# Reading the interface of a helical minibinder

The starting design is a 91-residue minibinder that lays its first two helices against an unannotated protein from Ideonella paludis, possibly a single domain of it. All structures and effects described here come from computation, not from experiment.

Target sequence: MAAGLVDTLKGAGPFTVFAPTNEAFAAALTALKITKEALFADKALLTKILTYHVVSGAVLAADVLKLDGQEVTTLGGLTFKVTIDGDKVMVNTSNVIKTDILASNGVVHVIDAVLVPAA

Starting design: SEEEEKRLIKKLTLIADRVFDLLTEALYKEDEKKLKKYATLYIKFVNTLPKVIMSSEARRRFIKIADKIPDDGKEPTIEEVKEVLDEFLNQ

Structure prediction before any mutation:
Amino acid sequence: MAAGLVDTLKGAGPFTVFAPTNEAFAAALTALKITKEALFADKALLTKILTYHVVSGAVLAADVLKLDGQEVTTLGGLTFKVTIDGDKVMVNTSNVIKTDILASNGVVHVIDAVLVPAA
Amino acid sequence: SEEEEKRLIKKLTLIADRVFDLLTEALYKEDEKKLKKYATLYIKFVNTLPKVIMSSEARRRFIKIADKIPDDGKEPTIEEVKEVLDEFLNQ
């Protein structure tokens, strides 16, 4: 997994990243009962969480709207489910609060909770 | 080594804090120009992590580049973070 991730990130682009807010990140650390430093020291957990937030290709809000009820495969191989409820867009239980931040190297969507793989 | 790992974790933590703060701040201020700029930086950080995790050579090179960020408890500047990530990824 880690070796495949490096090769994918080197040669592939663009990427779509579901970026948690600072508050979402802090809440996840509290829920996991670890510090930031402990997370960065845990290479397996860090890789698992990081790659759960990355999708290959440029996935725009318009693309996400077509995926209601469907699962999306992330760079790490785990899937999250897209739910559209009126004007709310969710990935698993996380709300997408800003879409289509077009970076020079990909797309960022902002979420209000970290995507944590099931325990 | 343990010393290398501790230095790596410290530098990654400082960079991550700054990157997360910048994106979140731009979001709350609804500053679209800064959002685009900081999203670019965020993706650079995401690209950096797997390389640093997987390779001892990459870790050592990253630590040397990240020495630009002082170990004084202060937040690194945007320019310090950008320079570190750009230099690492352009090698």
């Amino acid at each position: 997994m880690a070796a495949g991730l490096v090769d994918t990130l080197k040669g592939a682009g663009p990427f779509t990243v579901f970026a948690p807010t600072n508050e979402a990140f802090a809440a996840a650390l509290t829920a996991l009962k670890i510090t930031k430093e402990a997370l960065f020291a845990d290479k397996a957990l860090l890789t698992k969480i990081l790659t759960y937030h990355v999708v290959s290709g440029a996935v725009l809000a318009a693309d996400v709207l077509k995926l209601d009820g469907q699962e999306v495969t992330t760079l790490g191989g785990l899937t999250f489910k897209v739910t559209i409820d009126g004007d709310k867009v969710m990935v698993n239980t996380s709300n997408v609060i800003k879409t289509d931040i077009l970076a020079s190297n990909g797309v960022v969507h902002v979420i209000d909770a970290v995507l944590v793989p099931a325990a | 080594s343990e010393e290398e790992e501790k230095r790596l974790i410290k530098k990654l933590t400082l960079i991550a804090d700054r990157v997360f703060d910048l994106l979140t701040e731009a979001l709350y201020k609804e500053d679209e120009k800064k959002l685009k700029k900081y999203a670019t930086l965020y993706i650079k950080f995401v690209n950096t992590l797997p390389k640093v995790i997987m390779s001892s050579e990459a870790r050592r090179r990253f630590i040397k580049i990240a020495d630009k960020i002082p170990d004084d408890g202060k937040e690194p500047t945007i320019e310090e973070v950008k320079e570190v990530l750009d230099e690492f990824l352009n090698q």

Binder helix 1 runs past target F40, F25 and N22. Helix 2 crosses the target's strand residues V17, I101 and V108, then reaches its helical residues L9 and L50. Each mutant is built on the running best, initially the starting design, and compared with it. Residues belong to the binder unless marked as the target's.

## Helix 2 and the surface beneath it

Q: A39 rests against target I101 and V108, and P50 against target L5 and L9. Is A39V with P50T bad news for binding?

A: Yes, very bad news in the prediction. No reliable bound arrangement emerges. Valine may crowd a space suited to alanine, but neither mutation is tested alone.

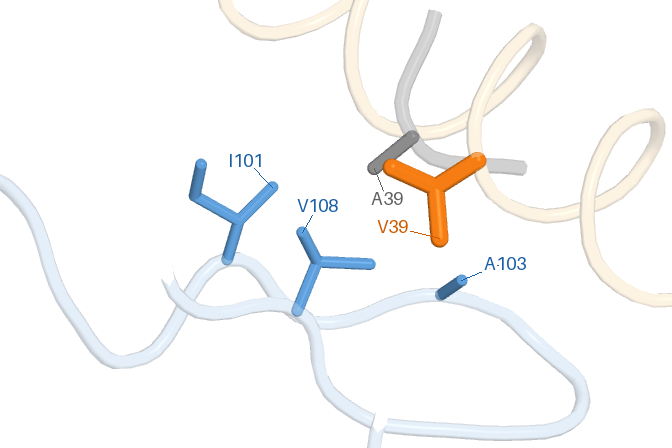
A39V beside target I101, A103 and V108, with the old side chain gray, the new one orange and target residues blue. In every panel, a dashed line is a polar contact in that particular model; the text counts only contacts that most of the models share.

Q: K36 grazes target I101, L102 and A103, while T40 hydrogen-bonds to the target loop at S104 and N105. How would you characterise the effect of K36E with T40D?

A: Unfavourable: predicted binding suffers. E36 remains peripheral, and D40 engages target A103 and S104 but loses the bond to N105. A poorer fit to this loop may be the cost.

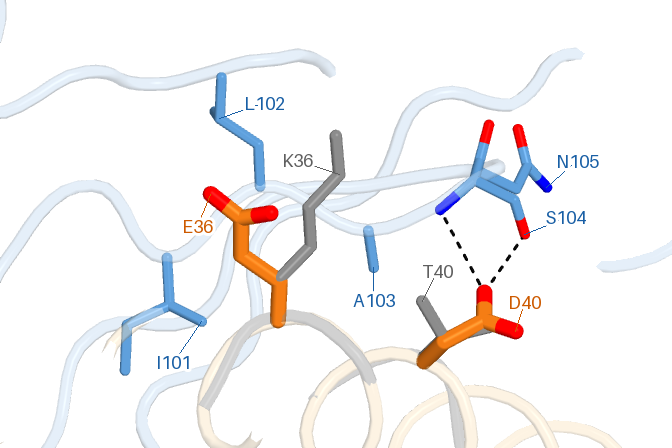
T40D and K36E along target residues I101 to N105.

Q: E32 forms a salt bridge with target K98, and T40 holds the target loop. If the binder carried E32Q and T40R, would binding get stronger?

A: No, it is predicted to weaken. R40 still bonds to target S104 and N105, but Q32 hardly reaches target K98, making the lost charge pair a plausible cause.

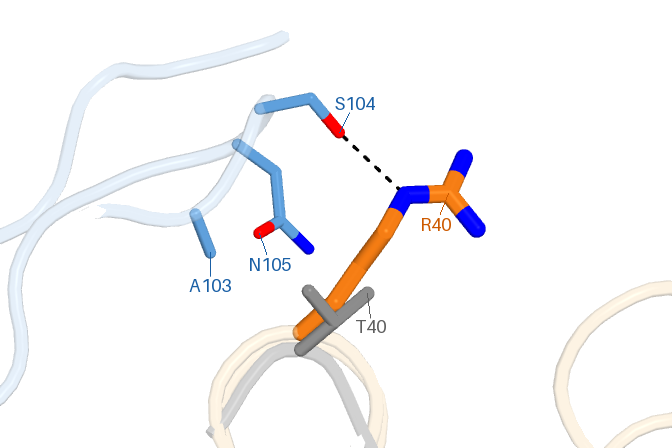
T40R near target A103, S104 and N105.

Q: L35 lies against target I101, and L49 against target L50. Is binding diminished by L35I with L49I?

A: Yes, predicted binding is greatly diminished, and the binder finds no convincing placement. Isoleucine branches closer to the backbone than leucine, so shape may matter here even when size and hydrophobicity are preserved.

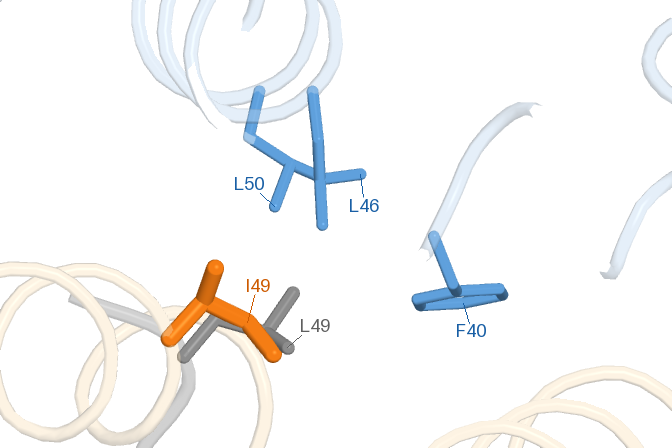
L49I among target F40, L46 and L50.

## Both helices at the central strands

Q: Consider F20Q with L23F in helix 1, where F20 touches target F25 and L23 only brushes target A19 and V108. Does the pair raise, lower or preserve binding?

A: It raises predicted binding, and both mutations enter the running best. Q20 hydrogen-bonds to target N22 and the backbone of target P20, while F23 covers target I101, V108 and V110. The larger ring probably fills hydrophobic space that leucine left open, though either mutation could contribute.

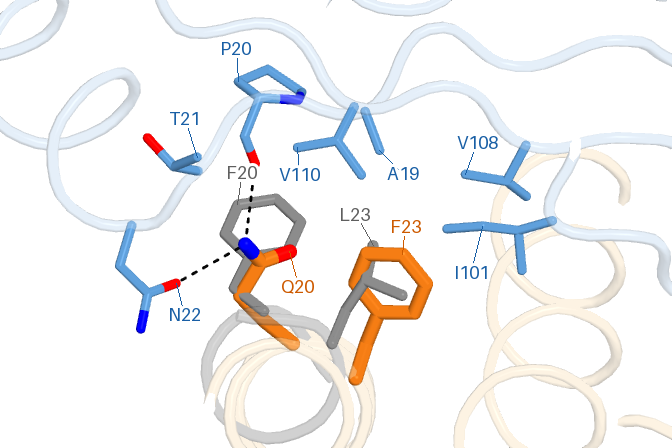
L23F and F20Q with target P20, N22, I101, V108 and V110.

Q: I43 nestles against target F15, N105, G106 and V108, and L49 against target L46 and L50. May I ask whether I43R with L49Q is bad news?

A: Yes, predicted binding falls sharply, with no dependable complex. Both mutations put polar groups against largely nonpolar surface, where shedding water would probably go unrewarded.

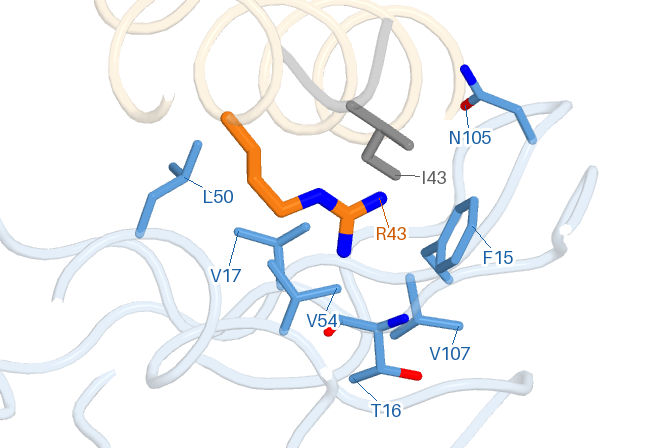
I43R laid onto the earlier design's pose, near target F15, V17 and N105.

Q: A39 and I43 both contact target V108. What is the effect of A39K with I43V?

A: Strongly unfavourable in the prediction, which yields no trustworthy placement. Both larger replacements for A39 accompany severe losses, suggesting a tight space, although shortening I43 could also hurt.

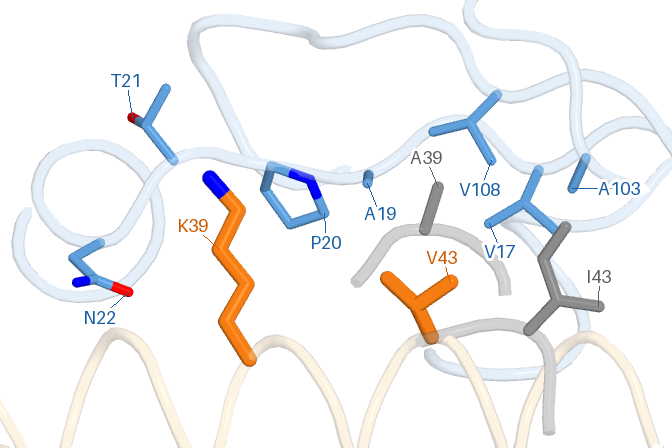
I43V and A39K near target V17, A19 and V108.

Q: T40 bonds to the target loop, Y42 covers target V17 and A19, and I43 meets target F15 and V108. Would T40S, Y42I and I43D together strengthen binding?

A: No, it is expected to weaken greatly. S40 and D43 make hydrogen bonds to the loop, but D43 gives up target F15 and V108, and I42 scarcely reaches target V17. New polar bonds apparently cannot replace that hydrophobic cover.

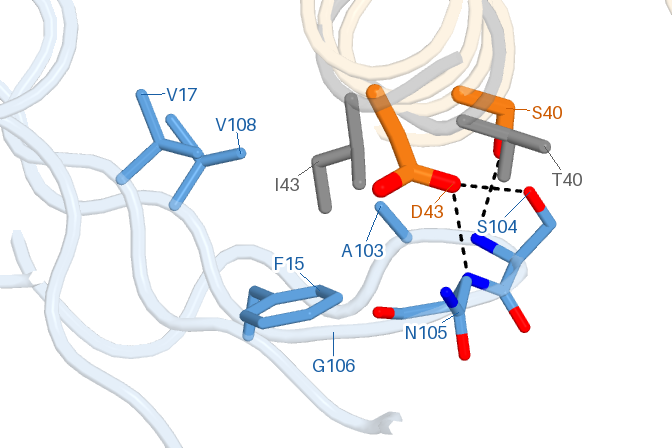
I43D and T40S beside target F15, S104, N105 and V108.

Q: F23 spans target I101, V108 and V110, while V46 meets target V17 and L50. Is binding diminished by F23M with V46F?

A: Yes, modelled binding is diminished. F46 additionally reaches target V54, but M23 only skims target I101 and V108. Losing the ring at 23 may outweigh the gain, or the bulk at 46 may disturb its neighbours.

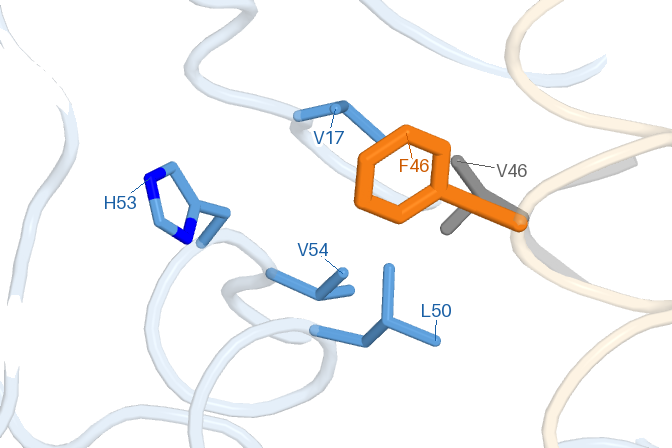
V46F among target V17, L50 and V54.

## The rim around target N22 and the adjoining core

Q: Consider Q20F, T24N and V46I. Q20 and T24 both hydrogen-bond to target N22, and V46 touches target V17 and L50. Does this set raise, lower or preserve binding?

A: It raises predicted binding, and all three join the running best. N24 lies against target T21 and bonds to both the side chain and backbone of target N22, to which D21 also regains a bond. I46 keeps valine's partners, and F20 makes only light contact. The richer polar network may explain the gain, and Q20 appears dispensable.

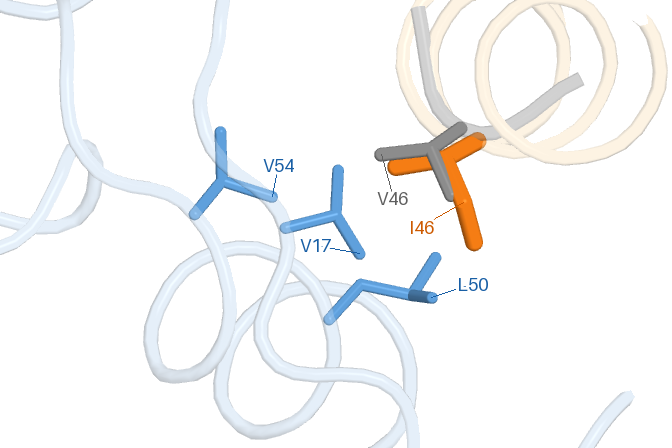
V46I beside target V17, L50 and V54.

Q: E5 pairs with target K43, and N24 grips target N22. Is E5Y with N24R bad news for binding?

A: Yes, the predicted loss is large. Y5 bonds to the backbone of target F40, and R24 forms a salt bridge with target E23. However, positions 21 and 24 both lose their hydrogen bonds to target N22, which may matter more.

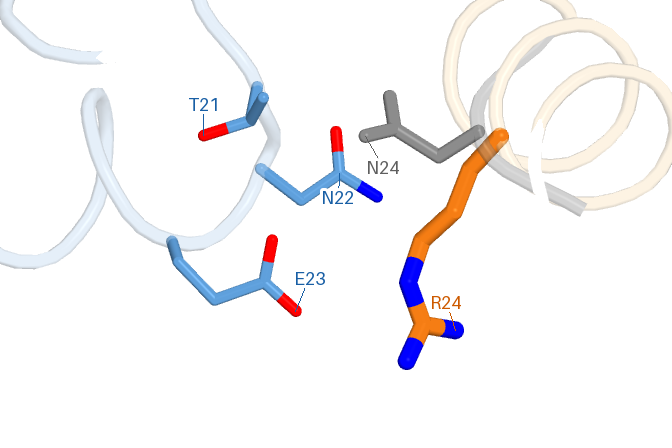
N24R near target T21, N22 and E23.

Q: F23 covers target I101, V108 and V110, and Y42 covers target V17 and A19. How would you characterise F23V with Y42M?

A: Very unfavourable: computed binding suffers badly. V23 makes no lasting contact, and M42 retains only target A19. The strands seem to call for the reach and breadth of aromatic rings.

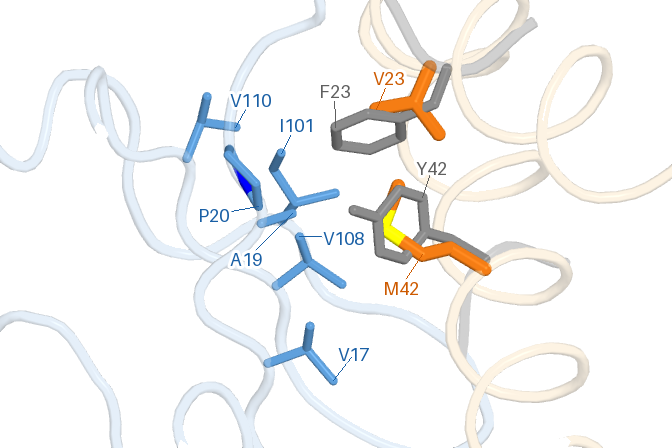
Y42M and F23V over target V17, A19, I101, V108 and V110.

Q: F20 lightly touches target N22 and F25, while N47 in helix 2 leans on target F15. With F20R and N47H, would binding get stronger?

A: No, predicted binding stays about the same, so neither is kept. R20 bonds to target N22, and H47 to the backbone of target L9 and G11. Repulsion between R20 and nearby target K36 may offset these gains.

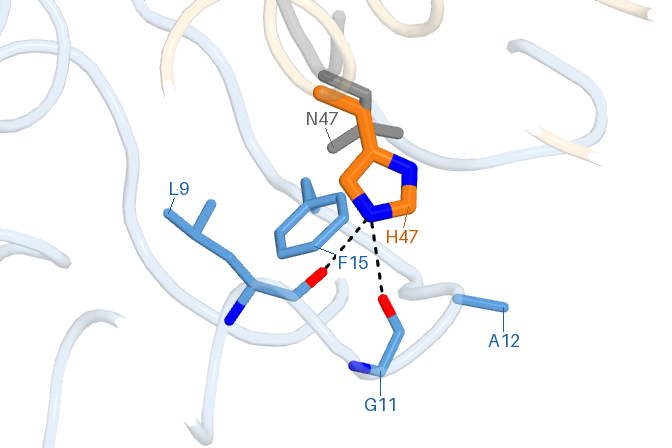
N47H beside target L9, G11 and F15.

## The target's helices and the flanking contacts

Q: T13 sits against target E37 and F40, and F23 on the central strands. Is binding diminished in the mutant with T13S and F23A?

A: Yes, severely, according to the prediction. S13 keeps target F40 and hydrogen-bonds to target K36 and E37, but A23 has no stable partner. As with methionine and valine at 23, the missing ring is the likely problem.

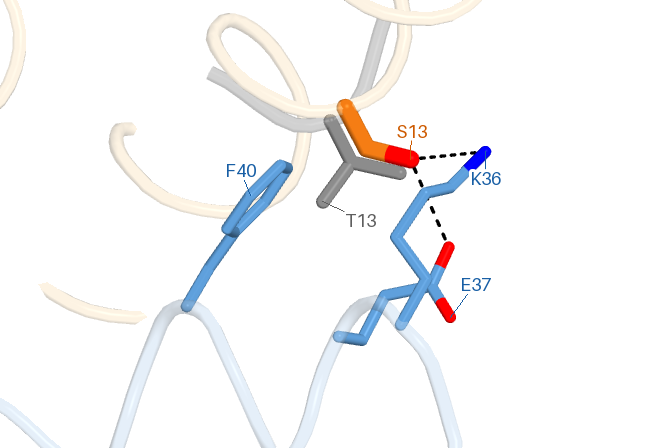
T13S near target K36, E37 and F40.

Q: Consider F20Y, Y28G and L49F. F20 brushes target N22 and F25, Y28 bonds to target E23, and L49 meets target L50. Is binding raised, lowered or preserved?

A: Predicted binding is lowered. Y20 bonds to the target backbone from P20 to N22 and F49 adds target L46 and T47, but G28 loses contact. Glycine may also loosen helix 1, cancelling what the rings gain.

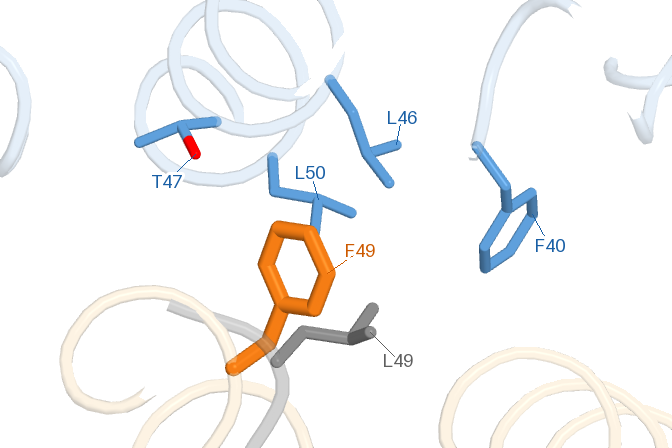
L49F among target F40, L46, T47 and L50.

Q: D21 and N24 bond to target N22, while M54 just reaches target T47. Are D21N, N24P and M54D together bad news?

A: Yes, very bad news for modelled binding: no credible complex forms. Proline is the natural suspect, since it lacks the backbone NH a helix needs and removes the bonding side chain of N24.

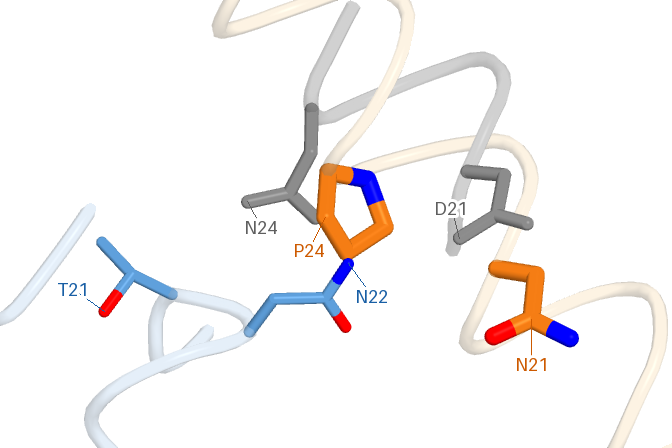
N24P and D21N beside target T21 and N22.

Q: A16 touches target F40, and L35 touches target K98 and I101. What effect does A16G with L35V have?

A: A strongly unfavourable one on predicted binding. G16 loses its contact, and V35 keeps only target I101. Both replacements are smaller and less suited to helices, so packing and helix stability may suffer together.

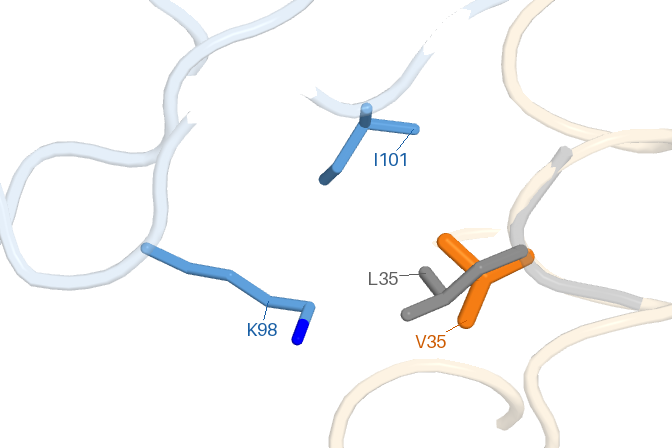
L35V next to target K98 and I101.

Q: E5 forms a salt bridge with target K43, and T40 bonds to target S104 and N105. If the binder carried E5Y and T40S, would it bind more strongly?

A: No, computed binding is about the same, and the running best stands. Y5 lies against target A41 and K43 and bonds to the backbone of target F40, while S40 holds target N105. Since E5Y is tolerated here, N24R probably drove the loss when those two were paired.

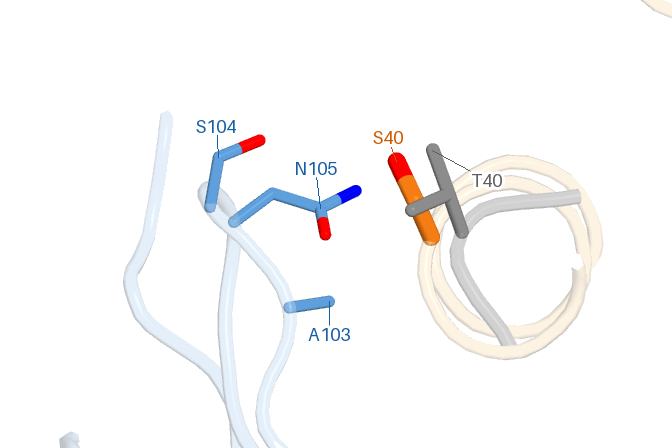
T40S beside target A103, S104 and N105.

Q: Late in helix 2, P50 contacts target L9 and L50, and M54 grazes target T47. Is binding diminished by P50L with M54D?

A: No, predicted binding is enhanced, and both are kept. Binder L50 retains proline's partners, D54 meets target V6, and I53 and R59 settle against target T47 and K43, respectively. Replacing proline may let the helix seat better, though the two contributions cannot be separated.

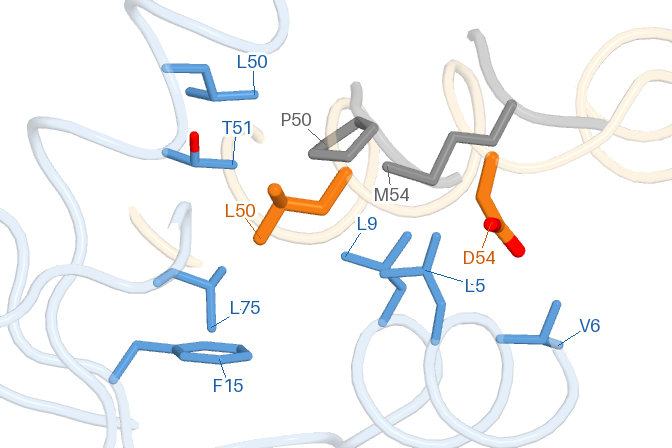
P50L and M54D near target V6, L9 and L50.

## The whole interface

That mutant is the overall best, with predicted binding far better than the start. It carries L23F, T24N, V46I, P50L and M54D, position 20 having returned to phenylalanine.

Final design: SEEEEKRLIKKLTLIADRVFDLFNEALYKEDEKKLKKYATLYIKFINTLLKVIDSSEARRRFIKIADKIPDDGKEPTIEEVKEVLDEFLNQ

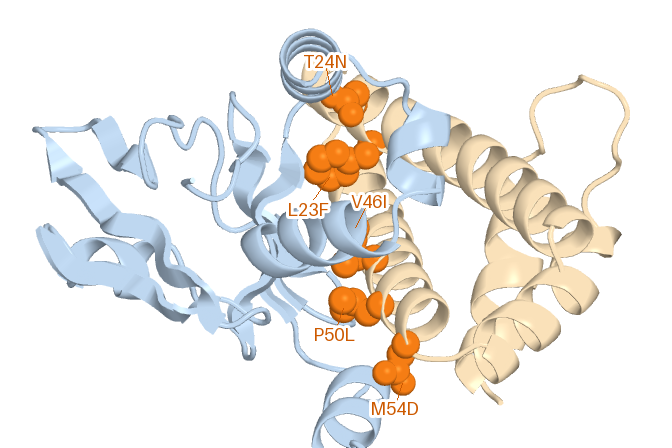
The final complex, with the target pale blue, the binder pale orange and side chains that differ from the start as orange spheres.

The predictions favor a hydrophobic centre over the target's strands: aromatic F23 and Y42, nonpolar I43, and a small alanine at 39. Around it they favor A16 against target F40, leucines at 35, 49 and 50, and isoleucine at 46. At the rim they favor matched polar partners, with D21 and N24 bonding to target N22, E32 pairing with target K98, and a small hydroxyl side chain at 40 meeting the target loop. Positions 5, 20 and 47 appear more permissive.

Because the mutations come in groups, these preferences are inferences. The predictions argue against shrinking 23, enlarging 39, charging 43, placing arginine at 24, or introducing glycine or proline into helix 1. They also disfavor giving up hydrophobic packing at the centre in exchange for extra hydrogen bonds.